Target, thymidylate kinase: MPAHAPDFLVLLGADYAGKSTAMARLRHTAPADTADTADTAGAGTGPRRRTLSTDEDFLAPQHQLLNRLRRDVVKDVAANEQAYSPDFLATLLQSAAVHLRDEILRDPAAPAVVDSYYYKLLAKCRLAGARDNSLFAWWRSFPQPRRVIYLQVSPSSAWRRAGHGRALNRLEYYGPRPTLDGFTRYQDDLAKTMHDEIAHLPVTVVDEHPDPRATAQAIQKVIDHELG

Starting nanobody: EVQLVESGGGLVQPGGSLRLSCTTSTSLSSIEEIGWYRQAPGKQRELVASIKNDGSTKYADSMKGRFTISRDNARNTVFLEMNNLTTEDTAVYYCNAFLRVAEGVEQNYWGQGTQVTVSS

Predicted starting complex, target first:
Amino acid sequence: MPAHAPDFLVLLGADYAGKSTAMARLRHTAPADTADTADTAGAGTGPRRRTLSTDEDFLAPQHQLLNRLRRDVVKDVAANEQAYSPDFLATLLQSAAVHLRDEILRDPAAPAVVDSYYYKLLAKCRLAGARDNSLFAWWRSFPQPRRVIYLQVSPSSAWRRAGHGRALNRLEYYGPRPTLDGFTRYQDDLAKTMHDEIAHLPVTVVDEHPDPRATAQAIQKVIDHELG
Amino acid sequence: EVQLVESGGGLVQPGGSLRLSCTTSTSLSSIEEIGWYRQAPGKQRELVASIKNDGSTKYADSMKGRFTISRDNARNTVFLEMNNLTTEDTAVYYCNAFLRVAEGVEQNYWGQGTQVTVSS
Repeated sequence: MPAHAPDFLVLLGADYAGKSTAMARLRHTAPADTADTADTAGAGTGPRRRTLSTDEDFLAPQHQLLNRLRRDVVKDVAANEQAYSPDFLATLLQSAAVHLRDEILRDPAAPAVVDSYYYKLLAKCRLAGARDNSLFAWWRSFPQPRRVIYLQVSPSSAWRRAGHGRALNRLEYYGPRPTLDGFTRYQDDLAKTMHDEIAHLPVTVVDEHPDPRATAQAIQKVIDHELG
Repeated sequence: EVQLVESGGGLVQPGGSLRLSCTTSTSLSSIEEIGWYRQAPGKQRELVASIKNDGSTKYADSMKGRFTISRDNARNTVFLEMNNLTTEDTAVYYCNAFLRVAEGVEQNYWGQGTQVTVSS
């Protein structure tokens, strides 16, 4: 059975790479800023670009359950490695991956930019100790993007953006508490694991710029070129 | 948009040789690094060999001495000479080109692949 191939890009990068700034800029493109000028679903205007993420600001009211799951369950599970296996953690993170896949498929003809997709979640599960399993095989069967845009950032820059460790969660560093060394080793492993996962895809690497706005502008130009 | 077209794959007996070609739609001088990857069924795609614009080459350890990458700038073509092939070399071979498209922005491009089958 031929499958309609949805047209989407994935924005990927290690923690604190600047993805949130870039996603926010993309969402606030001028036509997308005016809900009162948007026609009903499917009304005939030019191409609409969707921005898909599980971050709270991007979730529709009916999908806010994912935010509660992250805050109230995943946070505690990730902090309690002795009580919960890496496989248990993966079953919880799966909900975010499936949500993004479902949103991609809801309107496959509309171009989308997707925040991280399953690639970062899979990599974090691997770093937590999960082995290849049937969940990962299922995630890998999901629709694949036309291209991945990868934000390259140094761990030292990311550490500063994370308030020198004050903003970190348990899935962003090694060791019992956040240190620069534990963060750096984790982020290096995370980047390597994500690169392995996307090695067969077309990838655009965007290097870090000292000014985060220049990085966001470079990303915007790449996305505009790819999606028209 | 850079187009890459592979050719030269086929069926060969163990111990045999093949030459793969990858022709590009743009000048090789504008491509920072170009090379060959392969993917066997159920396995991840892996580097075989690559060549940079300055002529330097890189080979996966298991290919050293058996495979040679080269380029012909006049024809916009990169070659992979494969010698002493074994059944472990059976895979789809892909061409990949990596180039800078703007300051601080690099992109890769893939070809469609060419099948190499080593079987007696």

The site comprises target strand residues R147 and V203 to V206, loop residues A199 to P202, D207 and H209, and helical residues including A214, A218, K221 and V222. Numbering is sequential along each chain, without an antibody scheme, and every residue numbered above 120 belongs to the target. All structures and binding outcomes are predictions, untested by experiment.

The nanobody's CDR3 lies along the target strand, with G104, E106 and N108 making backbone hydrogen bonds to D207, V205 and V203, respectively. Framework residues R45 and W110 meet the H200 to P202 loop. This design is the initial reference, and each step is compared with the best design up to that point.

Step 1 is V105L, at a CDR3 valine that rests against target V206. Computed binding goes down sharply. No reliable pose emerges, so the cause is uncertain; the longer side chain may not fit the loop as it sits here.

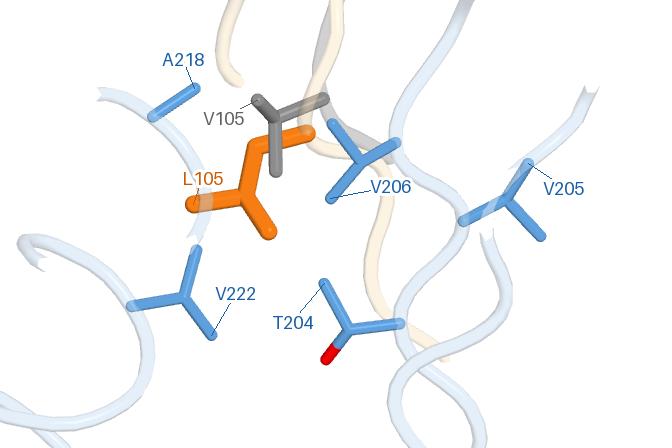
V105L overlaid on the reference pose near target T204, V206, A218 and V222, with the old side chain gray, the new one orange and target residues blue. The close-ups each come from a single predicted structure, whose polar contacts are dashed; some don't hold up in repeat predictions, and the text doesn't count them.

Step 2, Q107I, replaces a glutamine that lies against target R147 and T204 and hydrogen-bonds to T204. The mutation is strongly disfavored by the calculation, and the binder cannot be placed with confidence. Isoleucine has no polar side-chain group, so losing the T204 bond is a plausible cause.

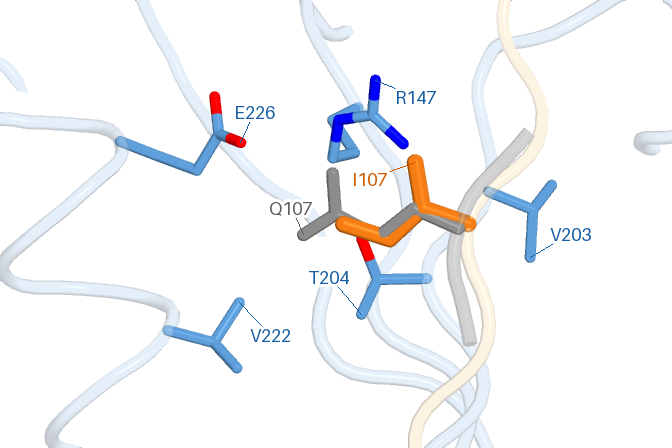
Q107I overlaid on the reference pose near target R147, V203 and T204.

Step 3 combines V105Y+N108L+Y109W. V105 contacts target V206, N108 hydrogen-bonds to R147 and V203, and Y109 only grazes R147. The variant is predicted to bind far worse. With no dependable pose, the effects of added bulk and of removing the asparagine amide cannot be separated.

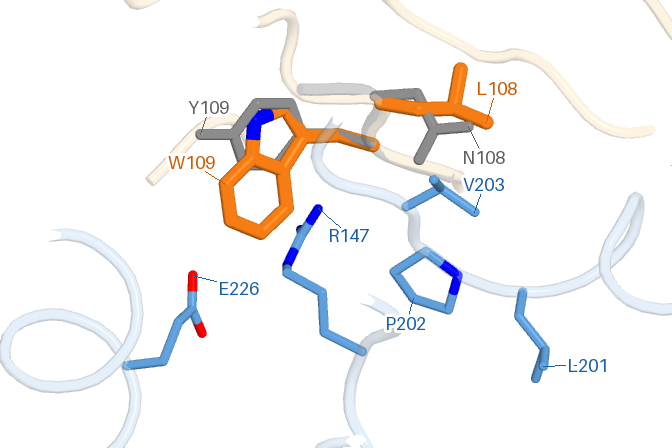
N108L+Y109W overlaid on the reference pose near target R147, P202 and V203.

In step 4, G104N+V105S changes the glycine paired with the backbone of target D207 and the valine on V206. The modelled interaction gets much weaker, and its geometry is unresolved. Two small polar side chains may be a poor match for the largely nonpolar surface nearby.

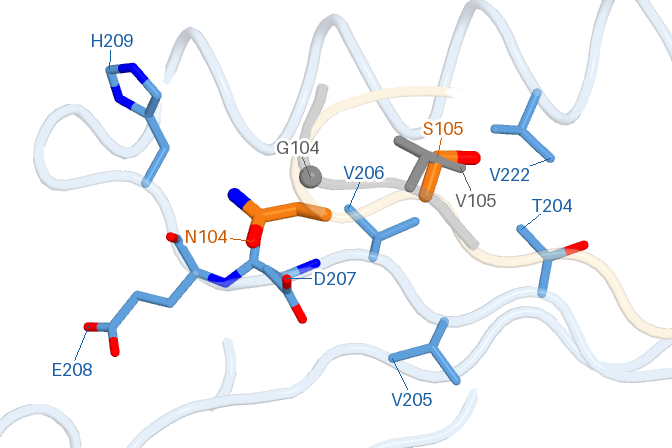
G104N+V105S overlaid on the reference pose near target V206, D207 and H209.

Step 5, V105W+N108H+Y109D, alters the valine on target V206, the asparagine bonded to V203 and R147, and the tyrosine at the edge of R147. The set is predicted to destabilize the complex severely. Aspartate could in principle pair with R147, but no credible pose shows this, and no single mutation can be blamed.

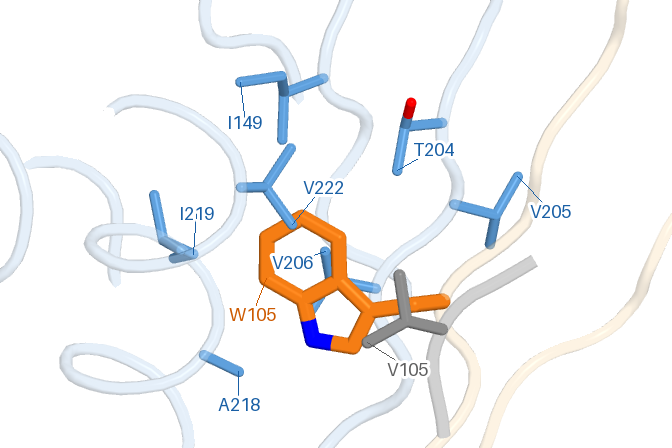
V105W overlaid on the reference pose near target V206, A218 and V222.

Step 6 is G104V+N108F+Y109F, covering the residues that pair with target D207 and V203 and the one brushing R147. Computed binding falls steeply, again without a trustworthy pose. Removing the amide at 108 or crowding the backbone at 104 might disturb the strand pairing.

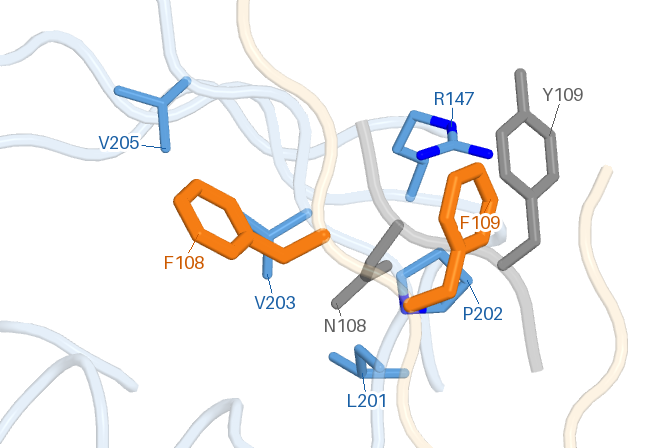
N108F+Y109F with target R147, L201, P202 and V203.

Step 7 tests Y109N, where the tyrosine makes only marginal contact with target R147. The calculation favors it. N109 hydrogen-bonds to R147, and binder W110 gains packing against L201. The short amide probably offers the arginine a better-placed acceptor than the ring does. This variant becomes the reference.

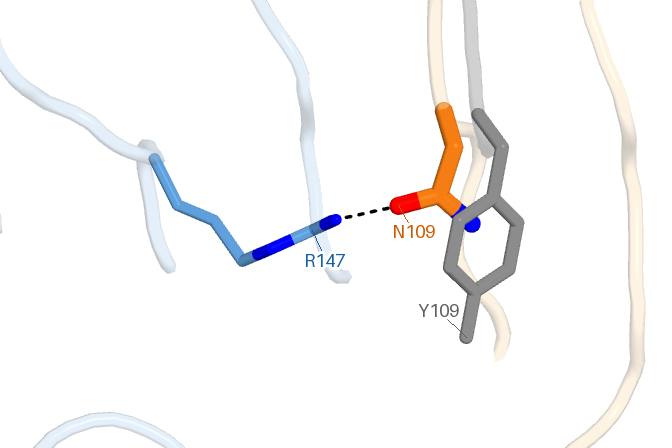
Y109N with target R147.

Step 8 introduces G104Q+Q107R+N108R. G104 and N108 pair with the target backbone at D207 and V203, while Q107 bonds to T204. Predicted binding is much worse, and no pose is well supported. Placing two arginines near target R147 may cause repulsion, besides removing both original amides.

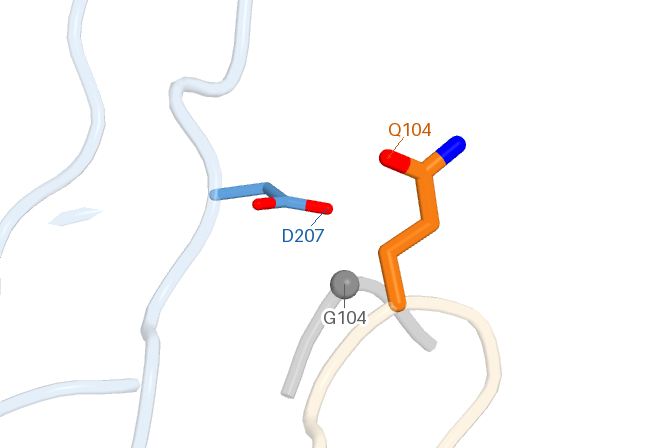
G104Q overlaid on the reference pose near target D207.

Step 9 is G104L, at the glycine whose backbone bonds to target D207. The modelled interaction weakens greatly. The binder has no settled placement, so contacts cannot explain the loss.

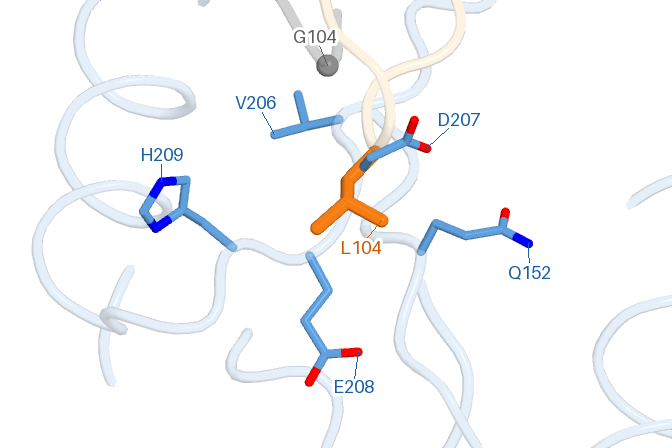
G104L overlaid on the reference pose near target V206, D207 and H209.

Step 10 applies V105L to the N109 reference, in which the valine lightly touches target T204 to V206, A218 and V222. It is heavily disfavored by the calculation and yields no reliable pose. As in step 1, the leucine is apparently not accommodated in this background.

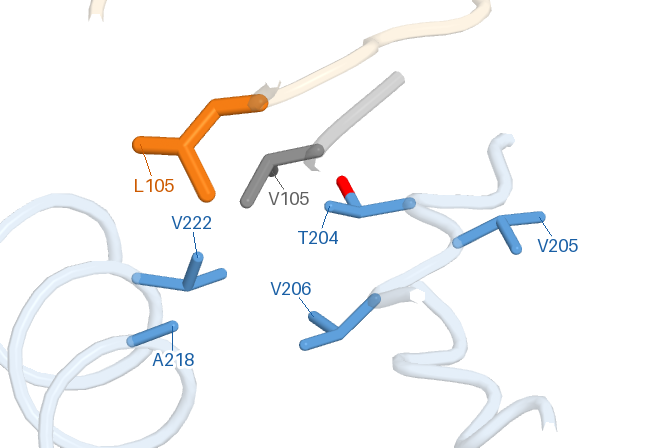
V105L overlaid on the reference pose near target T204, V206, A218 and V222.

Step 11 pairs G104L+E106R. Both old residues make backbone bonds, to target D207 and V205, and E106 holds its negative charge close to that of D207. Computed binding goes up. The backbone bonds persist, L104 packs against H209, A214 and A218, and R106 lies on V205 and forms a salt bridge with D207. Binder R100 also bridges to D207, F98 reaches V205, and Q44 replaces R45 on H200, while N108 and N109 lose their bonds to R147.

This variant differs from that of step 9 only by E106R, which therefore accounts for the rescue of L104. Turning repulsion at D207 into attraction probably lets the loop settle where the leucine can pack. Both mutations are carried forward.

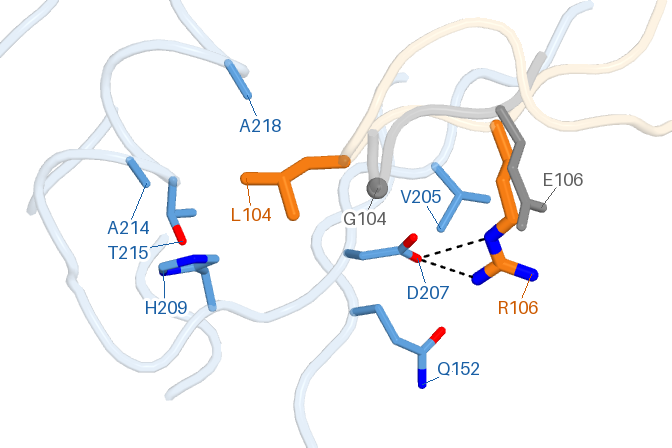
G104L+E106R with target V205, D207, H209, A214 and A218.

Step 12 is R100H+Q107S+N108W. R100 bridges to target D207, Q107 bonds to T204, and N108 contacts P202 and bonds to the backbone of L201 and V203. The variant is predicted to bind worse. H100 has no stable contact, S107 barely reaches the strand, and W108 keeps only its backbone pairing with V203. The lost polar contacts seem to outweigh gains elsewhere, including a restored bond from N109 to R147.

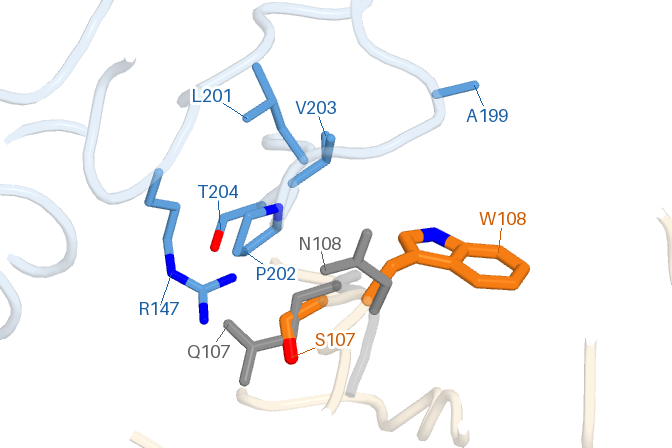
Q107S+N108W with target R147, L201, P202, V203 and T204.

Step 13 makes F98W+V105L+N109Y. F98 rests on target V205 and V105 on V222, whereas N109 has no persistent contact by now. The combination is predicted to stabilize the complex. W98 covers both V203 and V205, L105 packs against T204, V206, A218 and V222, and Y109 makes no lasting contact. Binder R45 returns to H200 in place of Q44, and W110 bonds to the L201 backbone.

Broader nonpolar packing is the likely reason, although no mutation is isolated. The contrast with steps 1 and 10 suggests that L105 depends on its neighbors, perhaps L104 and R106. This design becomes the reference.

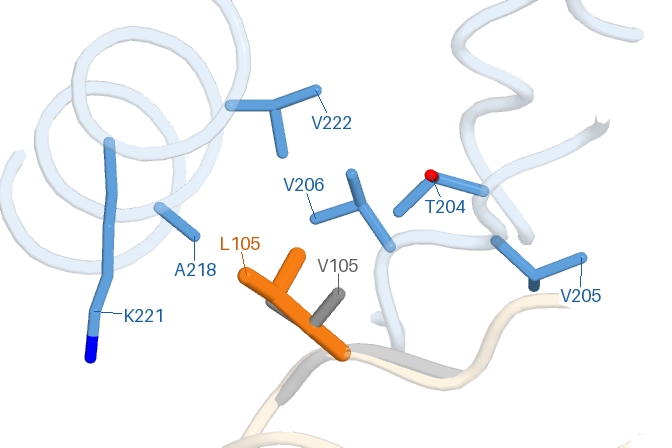
V105L with target T204, V206, A218, K221 and V222.

Step 14 is A102E+R106W+N108W. A102 skims target K221, R106 retains its backbone bond to V205, and N108 engages L201 to V203. Computed binding drops sharply. Yet E102 forms a salt bridge with K221, W106 hydrogen-bonds to D207, and W108 packs against H195, I198, V203 and V205. These additions apparently cannot offset the loss of the N108 side-chain bonds, the bridge from R100 to D207, and the packing of R45 on H200 and W98 on V203.

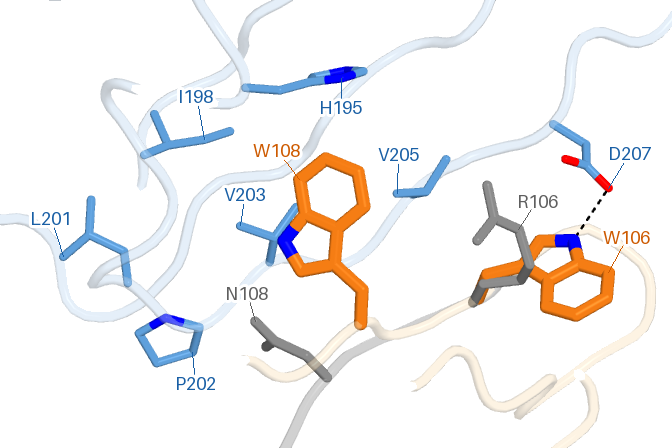
R106W+N108W with target H195, I198, V203, V205 and D207.

Step 15, R100Y, replaces the arginine bridged to target D207. The modelled interaction gets weaker. Y100 packs against D207 and hydrogen-bonds to it, and L105 gains contact with K221, but a neutral hydroxyl is probably a poorer partner for the carboxylate than a positive charge.

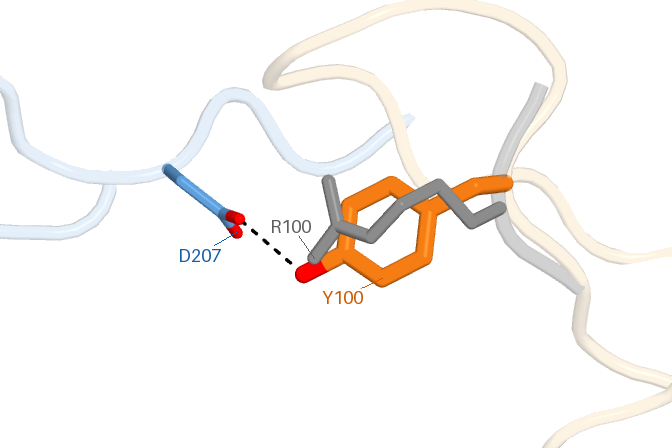
R100Y with target D207.

The best design overall is that of step 13, which has a confidently modelled interface and is predicted to bind far better than the start. It carries F98W+G104L+V105L+E106R, with position 109 back to tyrosine.

Final nanobody: EVQLVESGGGLVQPGGSLRLSCTTSTSLSSIEEIGWYRQAPGKQRELVASIKNDGSTKYADSMKGRFTISRDNARNTVFLEMNNLTTEDTAVYYCNAWLRVAELLRQNYWGQGTQVTVSS

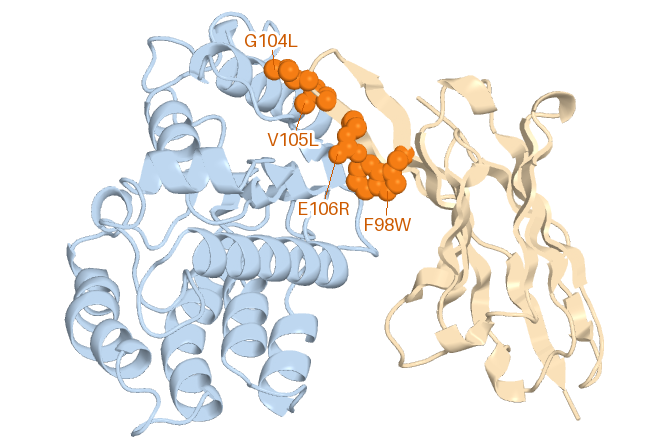
The final complex, with the target pale blue, the binder pale orange and side chains that differ from the start as orange spheres.

For this target, the predictions favor a CDR3 whose backbone at 104, 106 and 108 pairs with D207, V205 and V203, with framework R45 and W110 against the H200 loop. They favor arginine at 100 and 106, near acidic D207, and amides at 107 and 108 for hydrogen bonds to T204 and the L201 and V203 backbone. Nonpolar side chains suit the rest: tryptophan at 98 over V203 and V205, and leucines at 104 and 105 against V206 and the helix from A214 to V222. Position 109 appears to matter little once its contact with R147 is gone.

The calculations argue against an acidic residue at 106, removal of the charge at 100, and either leucine in a loop that still carries E106. Every variant that replaces Q107 or N108 is also disfavored, even when it adds contacts, though N108 is only ever changed alongside other residues.